Nanobody variants against a Sodalis universal stress protein

The target was a nucleotide-binding universal stress protein of the UspA family, from Sodalis.

Target sequence: MAAIKQVLIAYDDSDCAKQALGFACEFVRRFDARLHIVSVCQLPQFGSGTATEMIIENARGIYGKFFDGLKDNPAYRDMDLVKQMEIGNPAEMILHYAESHKIDHIIVGHRGFSNIERWLMGSVARQIIDNAGCPVTVIRESSYSAQ

Starting nanobody, numbered sequentially along the chain: QVQLQESGGGLVMTGGSLRLSCAVSGRISSIYFVAWFRQAPGKEREFVSGMPWRRNFTYSADSVKDRFTISRDKTKNTVYLQMNSLKPEDTAVYYCAATNSSDPYGRYVPSSLDYWGQGTQVTVSS

All structures and outcomes here are computed predictions, and none was checked by experiment.

The first swap was R55Y, in CDR2 of the nanobody. Arg55 lay against the target's Leu95, formed a salt bridge with Glu99 and hydrogen-bonded to the backbone of Asn131. The modelled interface improved, and this variant became the reference. Tyr55 packed against all of those residues and hydrogen-bonded to Glu99 and the Leu95 backbone. A broad ring with a polar tip probably suited this partly hydrophobic helical surface well enough to repay the lost charge.

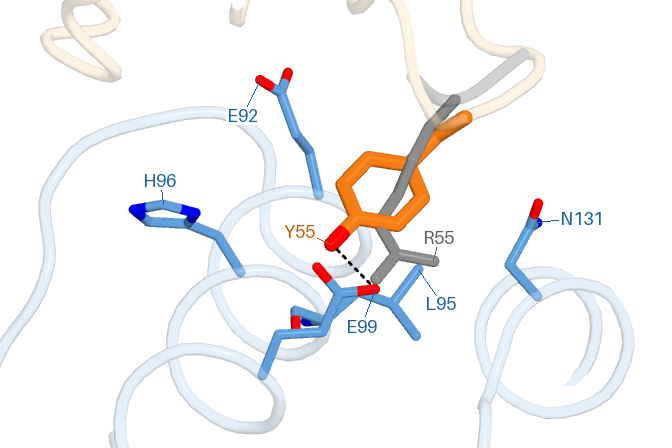
R55Y near the target's Leu95, Glu99 and Asn131, with the old side chain in gray, the new one in orange and target residues in blue. Here and below, any dashes link polar atoms that lie close in one sampled model; the text counts only contacts that most of the models share.

In CDR3, S102P replaced a serine that touched and hydrogen-bonded to the target's His96. The variant outperformed the reference in silico and took its place. Pro102 gave up the hydrogen bond but rested against both His96 and Met93. Elsewhere, the binder's Tyr105 reached the target's Ile56, while its Arg107 lost a salt bridge to Glu92. Proline may have helped by adding nonpolar surface and restraining the loop.

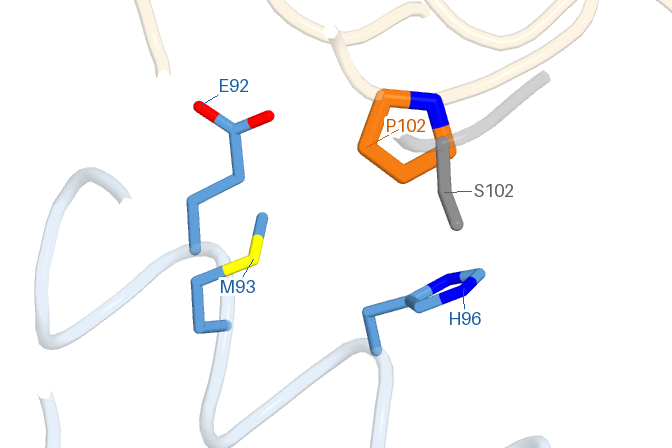
S102P beside the target's Met93 and His96.

Y59S shortened a CDR2 residue whose ring lay on the target's Asn89 and which hydrogen-bonded to Glu92. The swap was expected to reduce affinity sharply. Ser59 made no lasting contact, and the binder's Pro102 also slipped off Met93. Serine retains a hydroxyl, but evidently held it too far from the target.

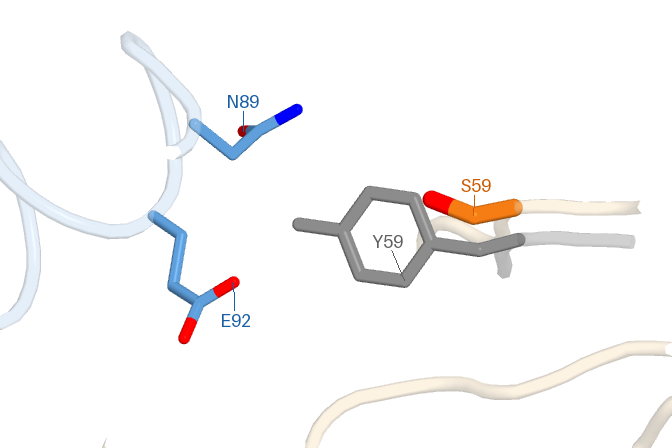
Y59S with the target's Asn89 and Glu92.

R54Y altered another CDR2 residue, an arginine that leaned on the target's Glu99 and formed a salt bridge with it. The modelled interface deteriorated severely. No reliable binding arrangement emerged, so the tyrosine's contacts could not be read. Loss of the charge pair is a plausible cause, and shows why a swap that helped at position 55 need not help next door.

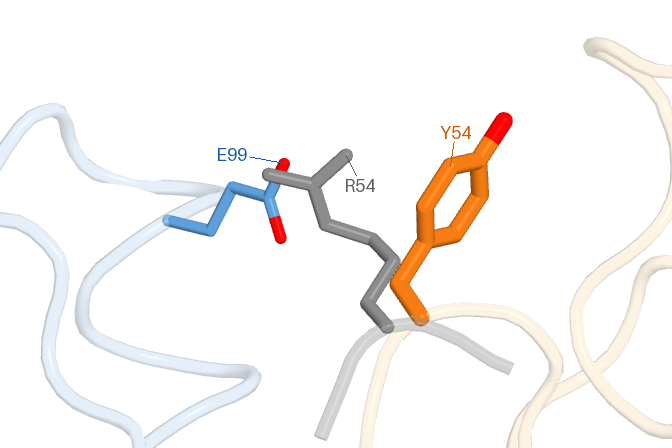
R54Y next to the target's Glu99.

F57N exchanged a CDR2 phenylalanine that nestled among the target's Ala91, Glu92, Leu95, Gln127 and Asn131. This variant fell far below the reference in silico and could not be placed on the target with confidence. A small polar amide was probably a poor cover for the nonpolar surface around Ala91 and Leu95.

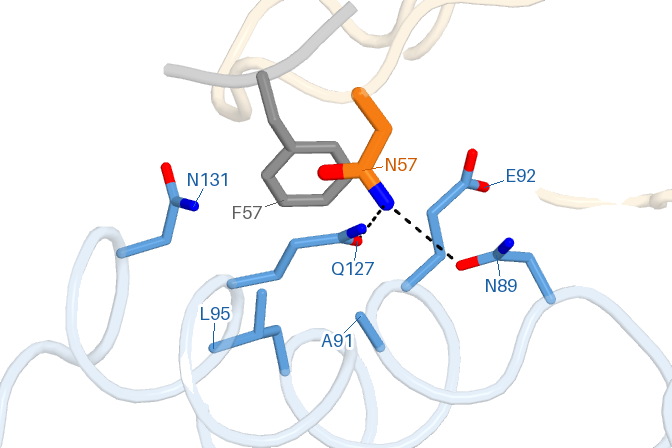
F57N among the target's Ala91, Glu92, Leu95, Gln127 and Asn131.

R54K returned to the binder arginine paired with the target's Glu99. Predicted affinity was essentially unchanged, and the reference kept Arg54. Lys54 preserved both the packing and the salt bridge. Taken with the tyrosine result, this suggested that the position needed a positive charge on a flexible chain, which either residue could supply.

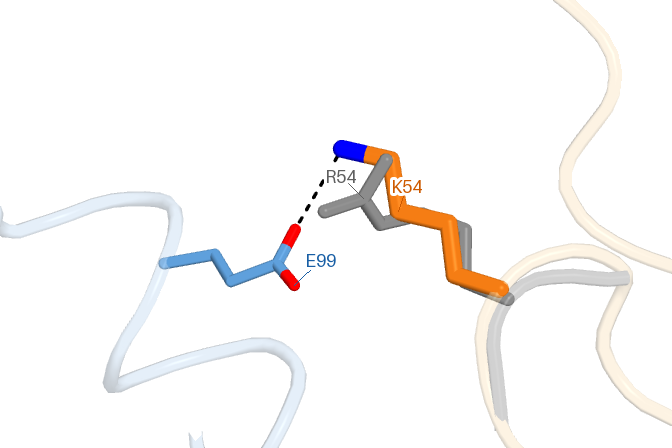
R54K with the target's Glu99.

P104A replaced a CDR3 proline that only grazed the target's Ile87. The modelled interface became much poorer. Ala104 brushed Ile87 and Gly88, but the binder's Pro102 left Met93, Arg107 lost a hydrogen bond to the Pro44 backbone, and Tyr108 lost one to Glu92. The direct contacts at position 104 hardly explain the decline, so the proline may have been holding CDR3 in shape.

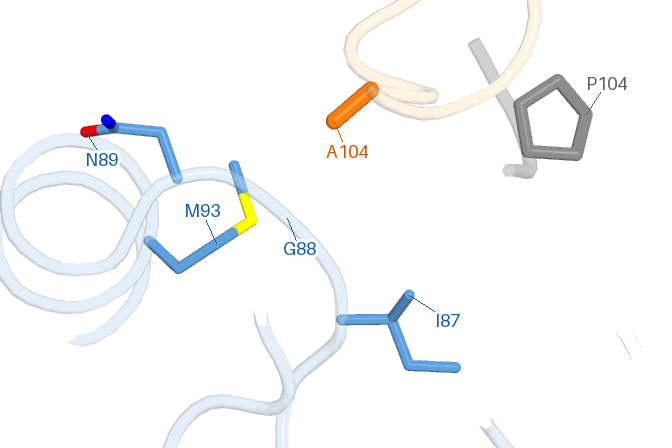
P104A near the target's Ile87 and Gly88, with the old binder superimposed on the new pose.

F57Q put glutamine in place of the binder's ring between the target's Ala91, Glu92, Leu95, Gln127 and Asn131. A large drop in affinity was predicted. As with asparagine, the position of the binder was left uncertain. The longer amide did not restore the fit, which pointed to polarity as a likelier problem than reach.

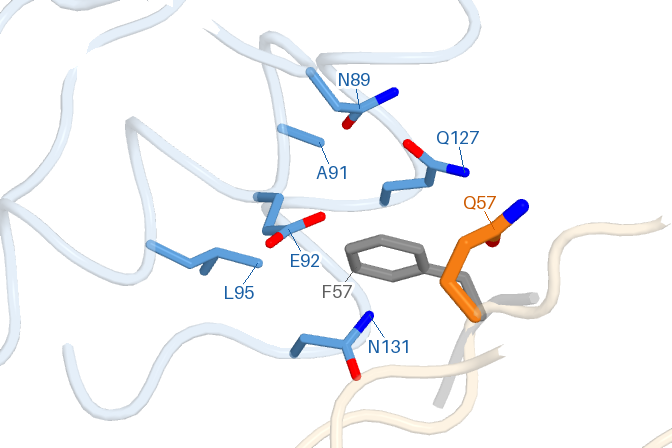
F57Q near the target's Ala91, Leu95 and Gln127, with the variant superimposed on the earlier design's pose.

F57I substituted a branched aliphatic side chain for the same phenylalanine, in its site around the target's Ala91 and Leu95. The swap was expected to enhance affinity, and the reference now carried R55Y/S102P/F57I. Ile57 stayed against Ala91, Glu92 and Gln127 but no longer reached Leu95 or Asn131. The binder's Tyr55 gained a hydrogen bond to the His96 backbone, while Tyr108 lost its bond to Glu92. A more compact hydrophobic group may have let CDR2 settle better against the helix.

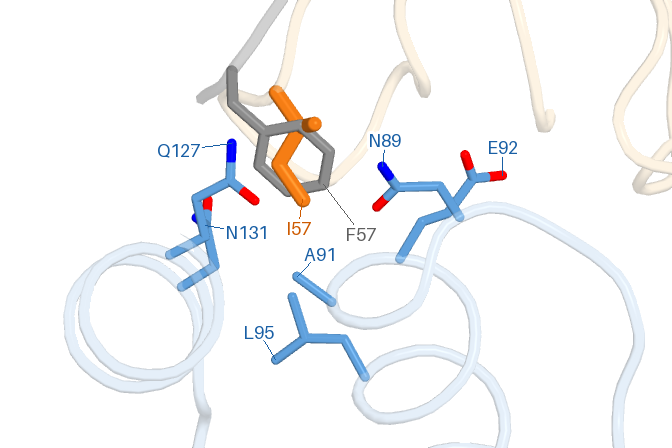
F57I among the target's Ala91, Glu92, Leu95 and Gln127.

P52W enlarged a CDR2 proline that sat against the target's Glu92. The variant underperformed badly in silico, with no dependable model of the complex. The bulky indole probably could not be accommodated so close to Glu92, and removing proline may also have disturbed the loop.

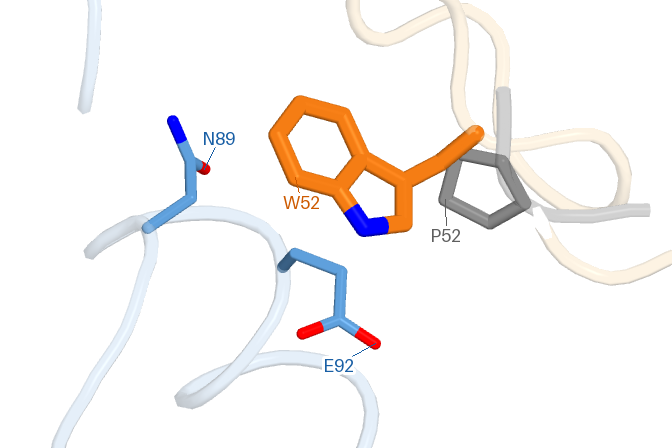
P52W by the target's Asn89 and Glu92.

N56G removed the side chain of a CDR2 residue that hydrogen-bonded through its own backbone to the target's Asn131. The modelled interface deteriorated. Gly56 kept that bond, but neighboring Tyr55 lost its packing on Glu99 and its bond to the His96 backbone, and Ile57 parted from Gln127. New CDR3 contacts with the target's Glu92 and Phe46 did not compensate. Glycine's flexibility may have loosened the loop that presented these side chains.

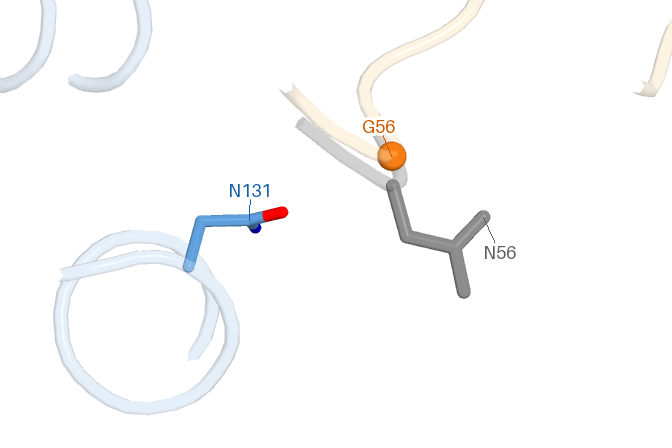
N56G next to the target's Asn131.

I57T changed the binder isoleucine lying against the target's Ala91, Glu92 and Gln127. Predicted affinity fell steeply, and the variant found no convincing placement. Threonine branches like isoleucine but is smaller and carries a hydroxyl. Since every polar residue tried here had fared poorly, hydrophobic bulk seemed to matter more than branching alone.

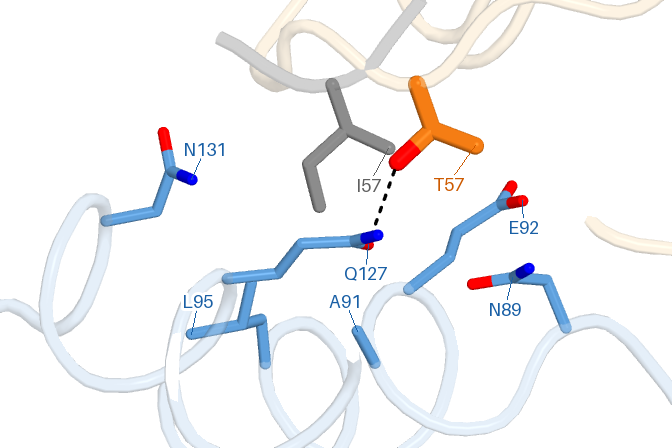
I57T with the target's Ala91, Glu92 and Gln127.

P52I revisited the binder proline resting on the target's Glu92. This variant underperformed the reference in silico. Ile52 still touched Glu92, and the binder's Tyr108 regained its hydrogen bond there, but Tyr32 and Tyr55 lost, respectively, packing on His96 and a bond to its backbone. Isoleucine was less damaging than tryptophan, consistent with limited room, though a need for proline's backbone shape could also have contributed.

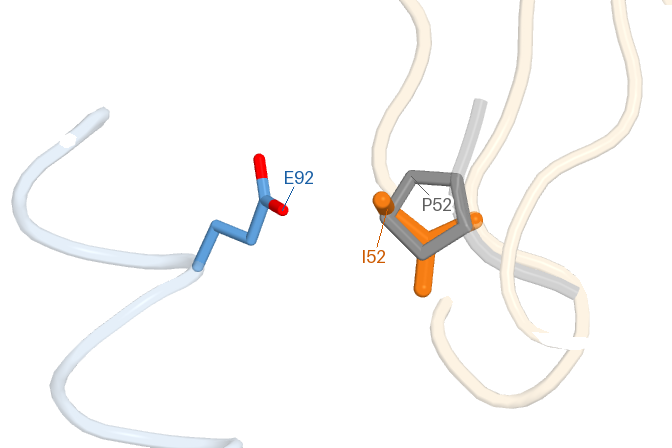
P52I beside the target's Glu92.

Y59K introduced a positive charge where the binder's tyrosine packed against the target's Asn89 and Glu92 and hydrogen-bonded to the latter. The modelled interface worsened greatly. Lys59 formed no salt bridge with Glu92 and lay against Gln45 instead. In CDR3, Pro102 left His96, Tyr105 traded the target's Ile87 for its Thr52, and Gly106 lost a backbone hydrogen bond to Gln45. A nearby opposite charge apparently could not replace the ring and its well-placed hydroxyl.

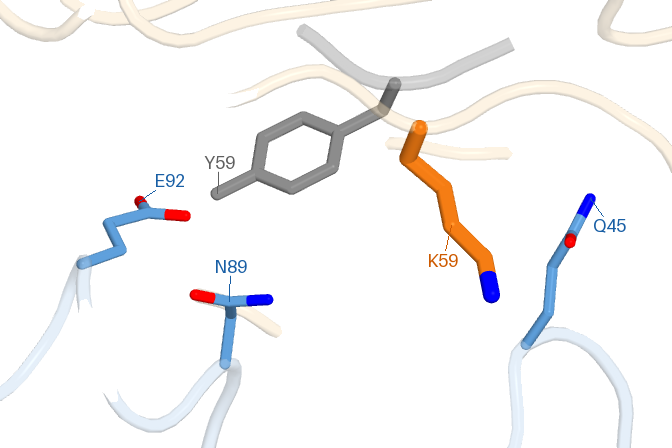
Y59K with the target's Gln45, Asn89 and Glu92.

Y59S was then made in the reference containing Ile57, again removing the ring that met the target's Asn89 and Glu92. It was expected to reduce affinity, though by less than before. Ser59 again had no persistent partner. The binder's Gly106 lost its bond to Gln45, while Arg107 gained one to that residue's backbone. The decline in both backgrounds supported a need for tyrosine's reach and packing.

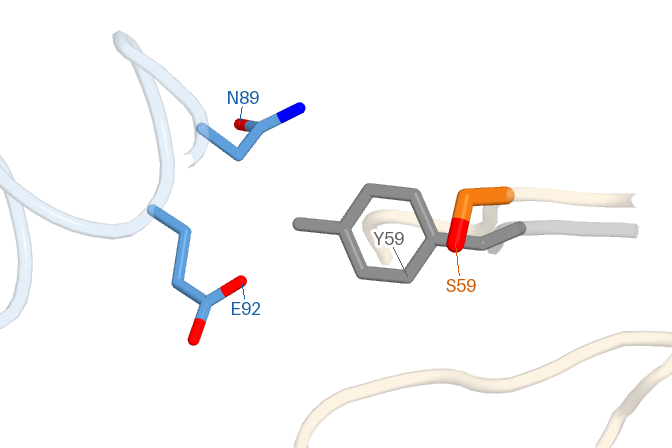
Y59S in the Ile57 background, near the target's Asn89 and Glu92.

P102R placed a long, charged side chain where the CDR3 proline lay on the target's His96. In silico, the variant trailed the reference. Arg102 packed against Met93 and hydrogen-bonded to the Ile87 backbone, but left His96. The binder's Tyr32 also came off His96, Tyr55 lost its bond to the His96 backbone, and Gly106 lost its bond to Gln45. As the comparison with serine had suggested, a compact, rigid residue seemed more useful here than an added hydrogen bond.

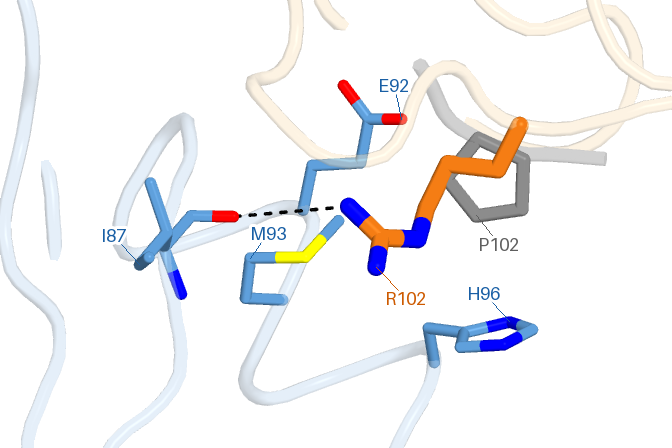
P102R among the target's Ile87, Met93 and His96.

In CDR1, Y32N replaced a tyrosine that hydrogen-bonded to the target's Glu92 and packed against Glu92 and His96. The modelled interface deteriorated markedly. Asn32 held no stable contact, and the nanobody shifted on the target. It gained interactions with Asn89, Gly88 and Glu92, but lost those from Tyr55 to the His96 backbone, Pro102 to His96 and Gly106 to Gln45. Asparagine was probably too short to anchor the binder on this helix.

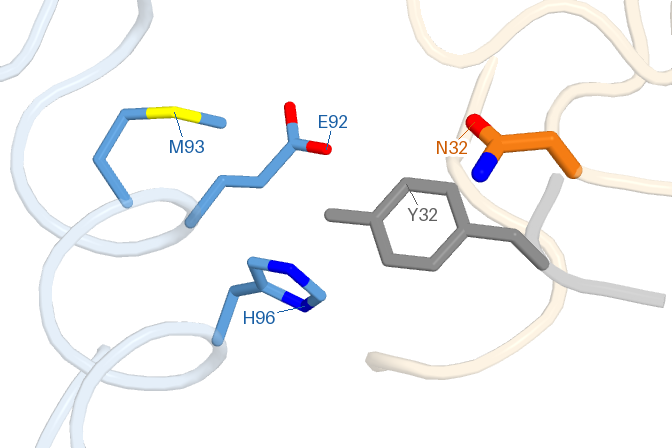
Y32N near the target's Glu92 and His96.

The best design overall was R55Y/S102P/F57I, which far outperformed the starting nanobody in silico and had a confidently predicted interface.

Final sequence: QVQLQESGGGLVMTGGSLRLSCAVSGRISSIYFVAWFRQAPGKEREFVSGMPWRYNITYSADSVKDRFTISRDKTKNTVYLQMNSLKPEDTAVYYCAATNSPDPYGRYVPSSLDYWGQGTQVTVSS

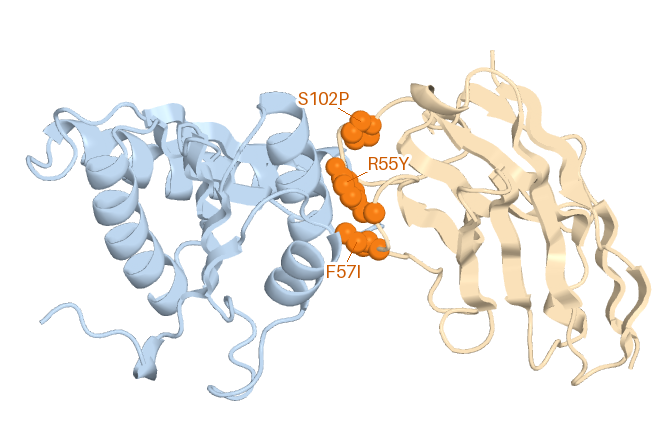
The final complex, with the target in pale blue, the binder in pale orange and side chains that differ from the start as orange spheres.

The predictions favored a binder centered on the target's helical face from Ala91 to Glu99. They favored tyrosines at binder positions 32 and 59, both packing against and hydrogen-bonding to Glu92, and another at 55 spanning Leu95, His96, Glu99 and Asn131. Position 54 called for arginine or lysine opposite Glu99. Position 57 called for a hydrophobic side chain beside Ala91 and Gln127, with isoleucine preferred to phenylalanine. The binder's Tyr105, Gly106 and Arg107 extended the interface toward the target's Leu43 to Gln45 loop, although they were never varied.

The models also favored residues likely to maintain loop shape: prolines at binder positions 52, 102 and 104, and asparagine over glycine at 56. The changes to avoid were polar residues at 57, loss of the positive charge at 54, bulkier groups at 52 or 102, and short or charged replacements for the tyrosines that held the target's Glu92.